The target is the Rad51-like C-terminal domain-containing protein of a Desulfurococcaceae archaeon, annotated as a DNA recombination and repair protein. Its sequence, which may cover just one domain, is: MWVLEELVGKVTLIYGVAGSGKTNLCFWTLSRGPGTGLYISTEGPVPLDLLPRYGLVWGDRLFVKEVFSVEDLTVELLEMYVNSSLSKFRGICIDSVNAHYRYEAIWRADAGRLLNTALAILSQVASSRGSYVILTAQVREEEGEEVPSGYEILEFWSDTVVKITKSGSKRIIEWLKPSSLKGRKAVFTISSRGLEFEL

The site is a surface built from helices, where greasy and aromatic side chains lie among polar and charged ones. The binder is a helical miniprotein of 81 residues, and it starts as: MSEFFEELREIIKEKVPDNEELEEFLENVIDQIEDEEGLEDRKYDIAKKFFEFIDENGIYDKPLEEQKEVLFIILELSEEL

This is the structural model for those sequences.
């Protein structure tokens, strides 16, 4: 049961392998949420061709941004926070939150500091203004990863953590945090009409 | 003397009760920012200075729980700009 009322005021981390449906779940959630949404893409162009599947229109009830580094993400969030534009968004998705961190942490000593700062901003907006915040993170199964890069930091700042796995044509959401929800599951499929939850 | 910086000091006293060490730290940050002329009109630049000063004072080297406490206070101060 993926329930919007349970996301409100919280930071939720969604992680899974490529193609597990993280981006579709972001758009599904933003399309059902109240008010205006913000979608920040870190892994290239915003997938604008997915928006019609969810009845989303850029520049109407959904605003989109593309960022190109951990610093770019953090600077953009701080600027929006200080000028009070970030708290006007009822739903905020960062997809994927760790894409740049994964590689920058190898050579950039302050990558962790920047990521922590970005997540603190998002956590404050969620807890103090009631926005729902969704962070996505890819797990690279082909590289032997069991959790996404930066998981210690990401898990710390997240009120809720879920993992998406594939089972045939179905996708399974499993709650890992908080402990009161641990082991809870939801099932969805993705078609040309978008994401559909099973009863 | 800027009324703006006096207001920030009052917010620190309100938001950080009973933590004399953290209160003193934040007031020293405000003192350093106040010495830079022209900053009170530039909200983003002031917020950047908050984060620069906590970085210089080792906050990001602390456990995440301690970082969170300070970061939330800095963000509250930055929002009041």
């Amino acid at each position: 049961m993926w329930v919007l009322e349970e996301l409100v005021g919280k930071v939720t981390l969604i992680y899974g392998v490529a193609g597990s449906g993280k981006t579709n779940l972001c758009f599904w959630t933003l399309s059902r949420g109240p008010g205006t949404g913000l979608y920040i893409s870190t892994e290239g162009p915003v997938p604008l061709d997915l928006l019609p599947r969810y009845g989303l229109v850029w520049g109407d009830r959904l605003f989109v941004k593309e960022v190109f580094s951990v610093e770019d993400l953090t600077v953009e969030l701080l600027e929006m926070y200080v000028n009070s534009s970030l708290s006007k968004f009822r739903g905020i998705c960062i997809d994927s939150v760790n894409a740049h961190y994964r590689y920058e942490a190898i050579w950039r000593a302050d990558a962790g500091r920047l990521l922590n700062t970005a997540l603190a901003i998002l956590s404050q907006v969620a807890s103090s203004r009631g926005s729902y915040v969704i962070l996505t993170a890819q797990v690279r199964e082909e590289e032997g990863e069991e959790v996404p890069s930066g998981y210690e930091i990401l898990e710390f700042w997240s009120d809720t953590v879920v993992k998406i796995t594939k089972s045939g044509s179905k996708r399974i959401i499993e709650w890992l945090k908080p402990s009161s929800l641990k082991g809870r599951k939801a099932v969805f499929t993705i078609s040309s009409r978008g994401l559909e939850f099973e009863l | 003397m800027s009324e703006f910086f006096e207001e920030l000091r009052e917010i620190i006293k309100e938001k950080v009760p009973d933590n004399e060490e953290l209160e003193e730290f934040l007031e020293n940050v405000i003192d350093q920012i106040e010495d830079e002329e022209g900053l009170e009109d530039r909200k983003y630049d002031i917020a950047k200075k908050f984060f620069e000063f906590i970085d210089e004072n080792g906050i990001y080297d602390k456990p995440l729980e301690e970082q969170k406490e300070v970061l939330f206070i800095i963000l509250e101060l930055s929002e009041e700009l």

All the structures and outcomes described here are model predictions, and none has been measured in an experiment.

The binder's third helix lies against target L78, E79, V82, R113 and T117, and the loop that follows also reaches R113 and T117. Its fourth helix runs from target F156 and W157, past A120 and Q124, to Y81 and R129. Substitutions always refer to the binder, and each mutant is compared with the parent, meaning the best design up to that point.

The first mutant combines F51L, Y60H and E76M. In the parent, F51 on the third helix rests against target L78 and T117, the loop residue Y60 leans on R113 and hydrogen-bonds to T117, and E76 on the fourth helix only grazes Y81 and Q124. Predicted affinity falls sharply. The model cannot place this mutant on the target with confidence, so there are no new contacts to read. Shrinking two neighbouring aromatic side chains may undermine that end of the interface, but the three effects cannot be separated.

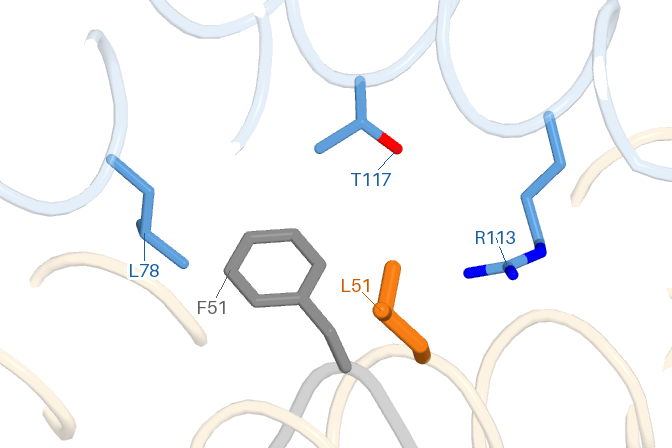
F51L, with the mutant laid onto the parent's pose, shows the old side chain in gray, the new one in orange, and target L78, R113 and T117 in blue. Each close-up shows one of several predicted models, with close polar atoms joined by dashes; the text counts only contacts that most of the models share.

F25L changes a residue in the second helix that has no lasting contact with the target. This mutant is expected to be a stronger binder, and it becomes the parent. The leucine does not engage the target either, so contacts do not explain the gain. It may subtly alter how the binder's own helices fit together.

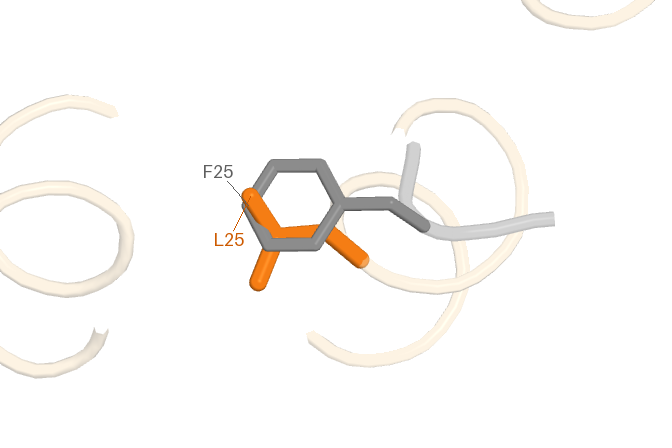
F25L is shown with no target residue near enough to draw.

E76T puts a short, branched side chain in place of the glutamate that skims target Y81 and Q124. It comes out behind in the prediction and is dropped. Threonine skims the same residues, so the contacts offer little explanation. Its branch close to the backbone tends to suit helices poorly, which might contribute.

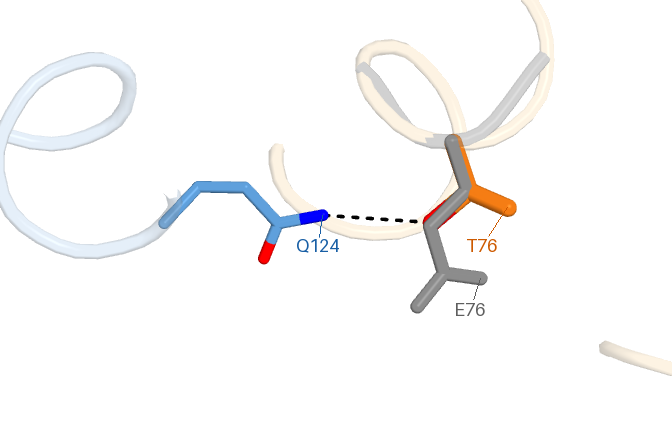
E76T is shown beside target Q124.

Y60V and E79D come together. Binder Y60 holds target R113 and T117, while binder E79, near the end of the fourth helix, lies against Y81 and forms a salt bridge with R129. The mutant is expected to be a much weaker binder. Valine still meets R113 but cannot make the hydrogen bond to T117, and aspartate keeps the salt bridge but loses the packing with Y81. Either loss could matter.

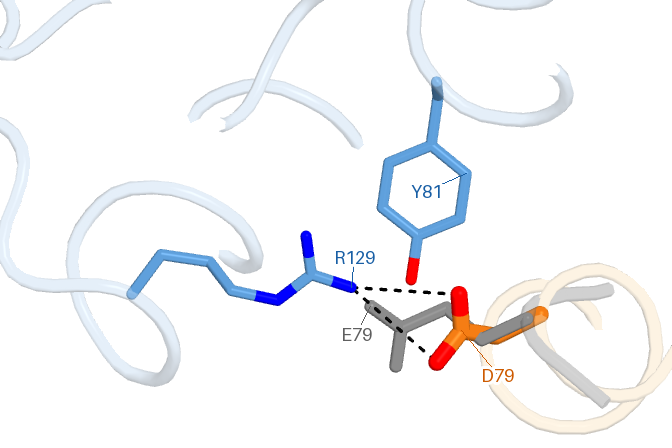
E79D is shown with target Y81 and R129.

The next mutant pairs K49Y with E76D. K49 sits on the third helix without engaging the target, and E76 is still at the fringe of target Y81 and Q124. Predicted affinity rises, and both substitutions are carried forward. The tyrosine makes no lasting target contact, and the aspartate remains only lightly in touch with the same residues. The contacts give no clear reason for the gain, and neither substitution can be credited alone.

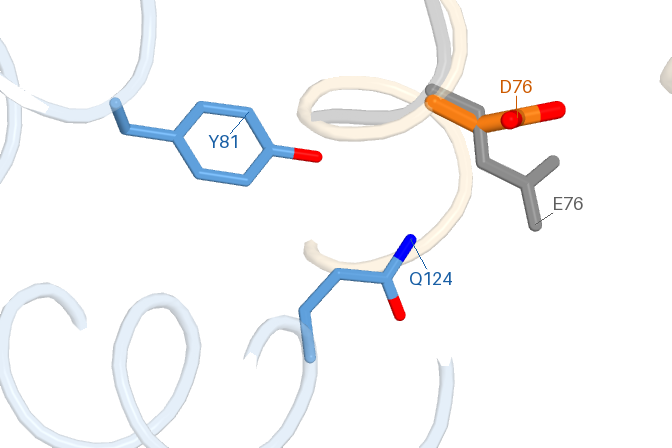
E76D is shown with target Y81 and Q124.

E65D, L75K and E79T all lie on the fourth helix. Binder E65 rests on target F156, and binder E79 pairs with R129. Between them, L75 nestles among target Y81, A120, I121 and Q124, with a backbone hydrogen bond to Y81. The mutant comes out far behind in the prediction, and the model finds no reliable way to dock it. Lysine is the natural suspect, because burying a charge in a largely nonpolar pocket is costly, although the other two substitutions may share the blame.

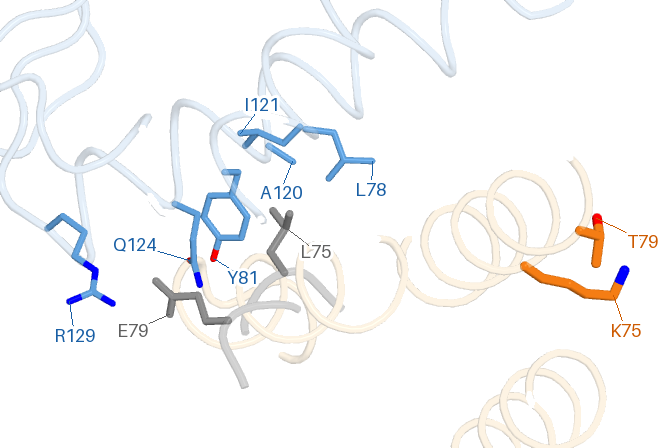
L75K and E79T, with the mutant laid onto the parent's pose, are shown among target L78, Y81, A120, I121, Q124 and R129.

R42K alters the loop before the third helix, and F50L alters the helix itself. Neither original residue keeps any hold on the target. Predicted affinity drops steeply. The new residues also stay clear of the target, and binder E79 even gains a hydrogen bond to Y81, so the interface does not account for the loss. Perhaps one of the original side chains supports the binder's fold.

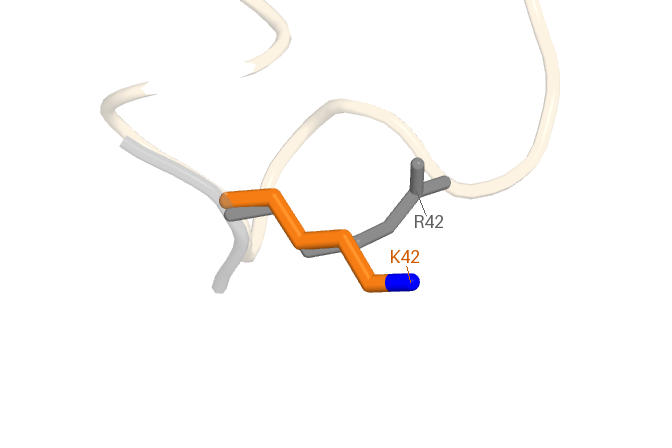
R42K is shown without target residues, since none lies close enough.

F4V and I11A shrink two residues of the first helix that do not engage the target. They come with S78I, where the serine on the fourth helix just brushes target Y81 and V82. This mutant comes out ahead in the prediction, and all three substitutions pass to the new parent. Isoleucine now sits firmly against Y81 and V82, while positions 4 and 11 remain out of contact. Covering an aromatic ring and a valine with a greasy side chain is a plausible source of the gain, though S78I is not tested alone.

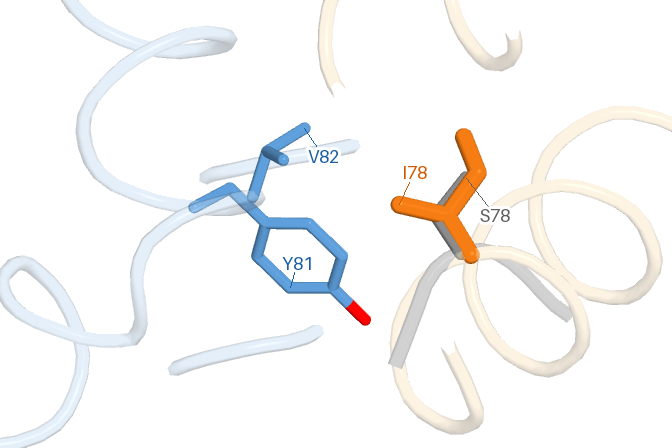
S78I is shown with target Y81 and V82.

F51N replaces the phenylalanine lying against target L78 and T117 with a small polar residue. It is expected to be a far weaker binder. Asparagine only grazes R113 and T117 and no longer covers L78. Elsewhere, binder I78 loses its contact with V82, and binder Q67 gains a hydrogen bond to N116. Since this is a single substitution, it is good evidence that the position needs nonpolar bulk, for which a new polar contact nearby does not compensate.

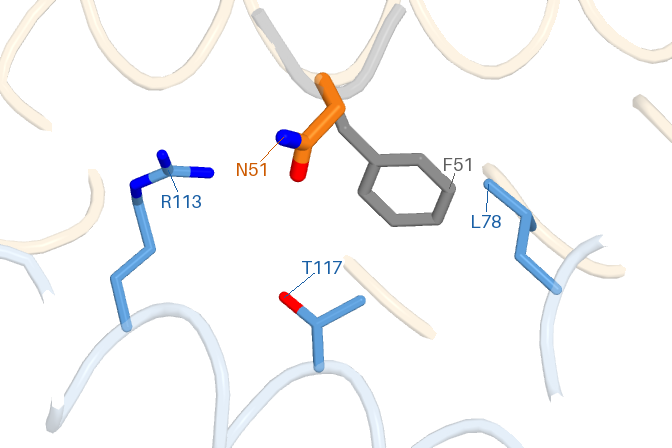
F51N is shown with target L78, R113 and T117.

Y60N changes only the loop tyrosine that leans on target R113 and hydrogen-bonds to T117. Predicted affinity falls. Asparagine still contacts R113, but the bond to T117 is gone, while binder Q67 again bonds to N116. An amide can form hydrogen bonds, so the problem is probably reach: tyrosine carries its hydroxyl much farther from the backbone.

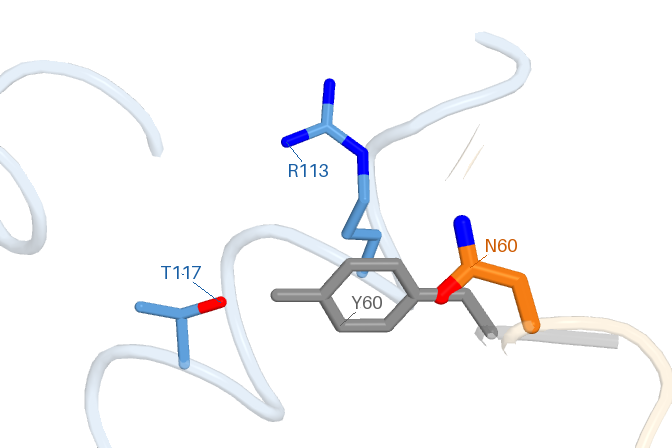
Y60N is shown with target R113 and T117.

E79F puts an aromatic ring in place of a binder glutamate that, in the current parent, only lightly touches target Y81 and R129. Predicted affinity is about unchanged, and the parent stays. Phenylalanine does settle against both residues. At this edge of the interface, the added packing may simply offset the loss of a negative charge near an arginine.

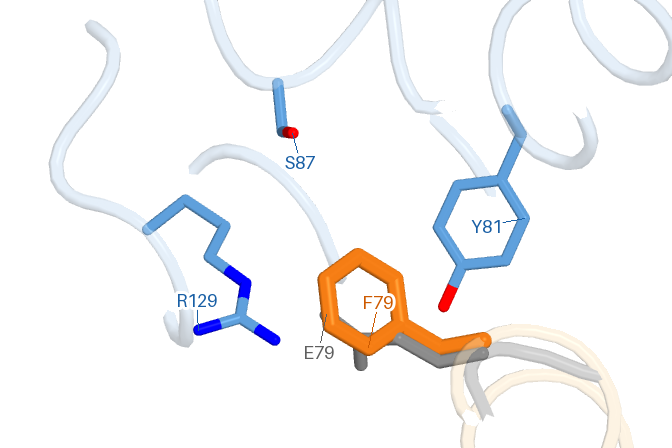
E79F is shown with target Y81, S87 and R129.

F72R changes the fourth-helix phenylalanine that lies across target A120, S123, Q124 and W157. The mutant comes out roughly level in the prediction and is not kept. Arginine trades that packing for hydrogen bonds to S123, Q124 and S127. This patch offers both nonpolar surface and polar side chains, which probably lets two very different residues serve about equally well.

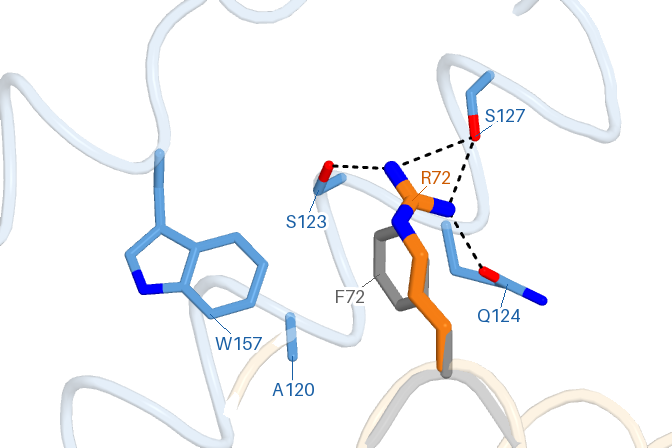
F72R is shown with target A120, S123, Q124, S127 and W157.

Y60M, E65M and E79Q are made together. In the parent, Y60 engages target R113 and T117, E65 rests on F156, and binder E79 skims Y81 and R129. The result is expected to be a weaker binder. M60 and M65 keep the contacts with R113 and F156, Q79 lies against Y81 and hydrogen-bonds to both Y81 and R129, and binder L71 picks up N116. The bond to T117 is missing, however, as with Y60N, and its loss may outweigh these additions.

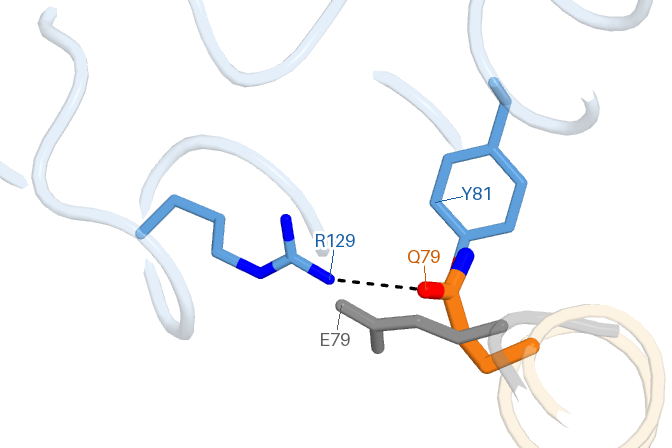
E79Q is shown with target Y81 and R129.

Another mutant carries D55E, F72L and D76E. D55 on the third helix lies against target R113 and forms a salt bridge with it, F72 covers the patch from A120 to W157, and D76 hydrogen-bonds to Q124 in this parent. Predicted affinity hardly moves, so the parent is retained. E55 preserves the interactions with R113, L72 only brushes A120, Q124 and W157, and E76 gives up the hydrogen bond. The contacts lost at positions 72 and 76 seem dispensable, unless the longer acid at 55 makes up for them.

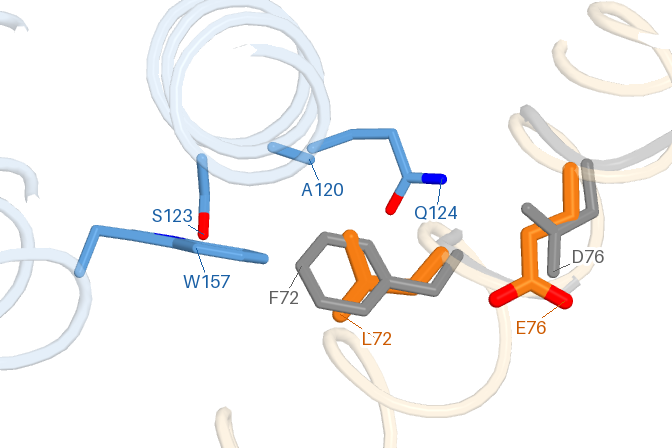
F72L and D76E are shown with target A120, S123, Q124 and W157.

K68N shortens the fourth-helix lysine that stretches along target F156 and W157. Predicted affinity falls a long way. Asparagine still contacts both rings, but binder F72 loses its contact with A120, and the bond from binder Q67 to N116 reappears. Lysine's long hydrocarbon stem and positive tip both suit aromatic faces. Asparagine has neither and is less at home in a helix, so it probably makes a poorer contact with the same partners.

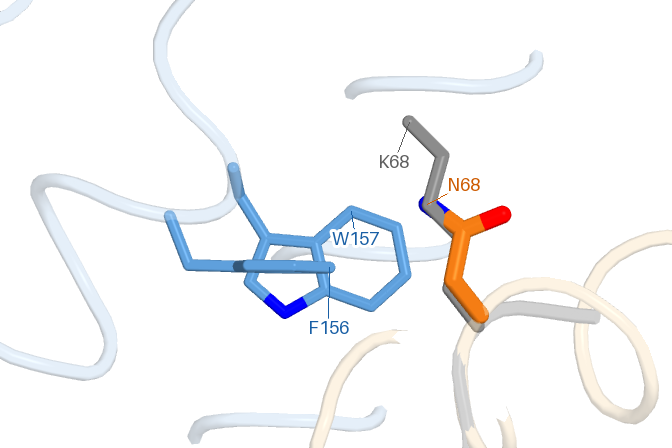
K68N is shown with target F156 and W157.

D55E and K68N are then combined, changing the aspartate paired with target R113 and the lysine on F156 and W157. This mutant, too, comes out far behind in the prediction. E55 keeps the salt bridge and N68 still meets both rings, while binder A47 loses target L78 and binder Q67 bonds to N116. K68N alone produces a large loss, so it is the likely cause here, and the longer acid does not rescue it.

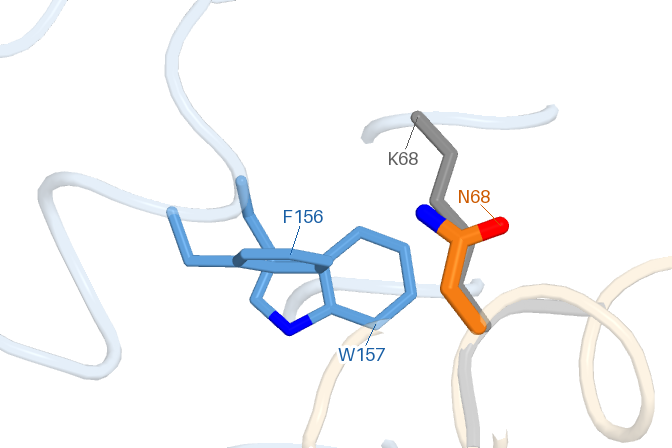
K68N, here in the double mutant, is shown with target F156 and W157.

The next substitutions are K43R, Y60D and E65M. K43 on the third helix rests on target V82, Y60 spans R113 and T117, and E65 lies on F156. A weaker binder is predicted. R43 only grazes V82, which binder I78 also loses, and M65 stays on F156. D60 contacts R113 without forming a salt bridge and has no bond to T117. Binder Q67 and L71 both gain contact with N116, but looser cover of V82 and the missing tyrosine plausibly cost more.

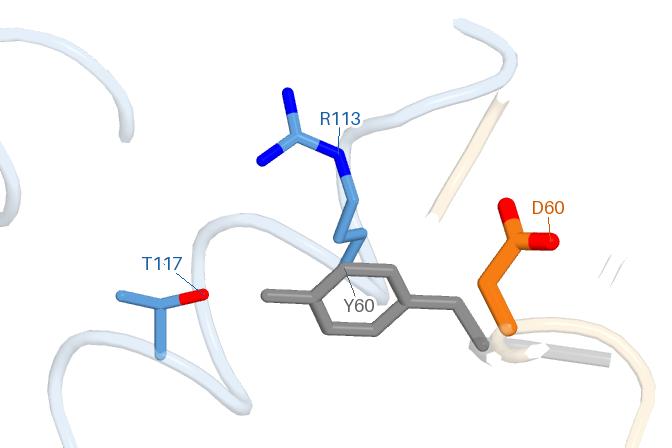
Y60D is shown with target R113 and T117.

Y44M and Y60L replace two tyrosines, one on the third helix against target L78 and E79, the other in the loop against R113 and T117. Predicted affinity is much lower. M44 keeps the old partners and adds target V75, while L60 keeps R113 but cannot hydrogen-bond to T117. Binder Q67 and L71 again reach N116, and binder L75 loses Q124. The loss at position 60 fits the earlier mutants, though Y44M may add to it.

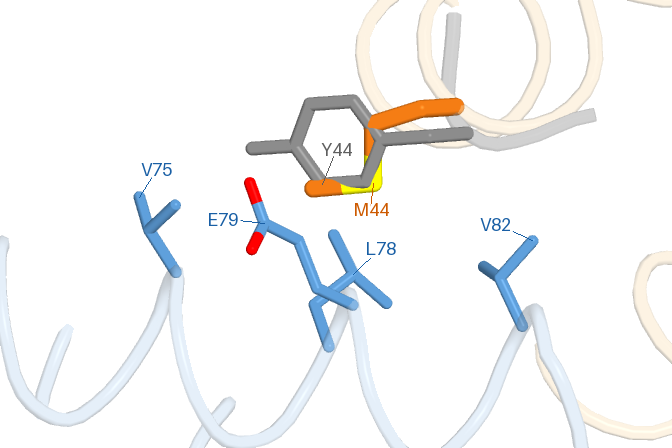
Y44M is shown with target V75, L78, E79 and V82.

The best design overall is therefore the parent formed by the eighth mutant, which carries F4V, I11A, F25L, K49Y, E76D and S78I. It is expected to be a much stronger binder than the starting design, and its interface is predicted with confidence. Its sequence is: MSEVFEELREAIKEKVPDNEELEELLENVIDQIEDEEGLEDRKYDIAKYFFEFIDENGIYDKPLEEQKEVLFIILDLIEEL

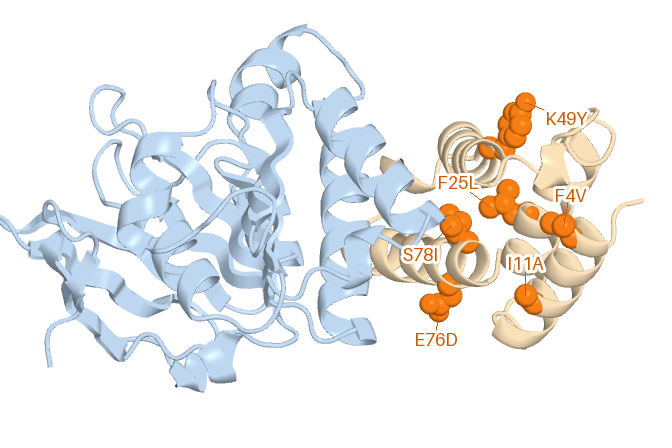
The final complex is shown with the target in pale blue, the binder in pale orange, and the side chains that differ from the start as orange spheres.

For this target, the predictions favor a large nonpolar side chain at binder position 51 over target L78 and T117, a tyrosine at 60 reaching R113 and T117, and a long lysine at 68 across F156 and W157. Single substitutions support each of these. With less direct evidence, they favor leucine at 75 in the pocket by target Y81, A120 and I121, and a greasy residue such as isoleucine at 78 against Y81 and V82. An acid at 55 pairs with target R113, and K43 and Y44 cover the region around target V82 and L78, although their individual contributions are untested. Binder positions 72 and 79 are more forgiving and accept either aromatic or charged side chains.

The predictions argue against short polar residues at binder positions 51, 60 and 68, against threonine at 76, and probably against a charge at 75. Extra contacts with target N116 are not worth pursuing for their own sake, since they appear only in mutants that come out behind. Residues away from the interface also deserve care, because changing them can move predicted affinity in either direction.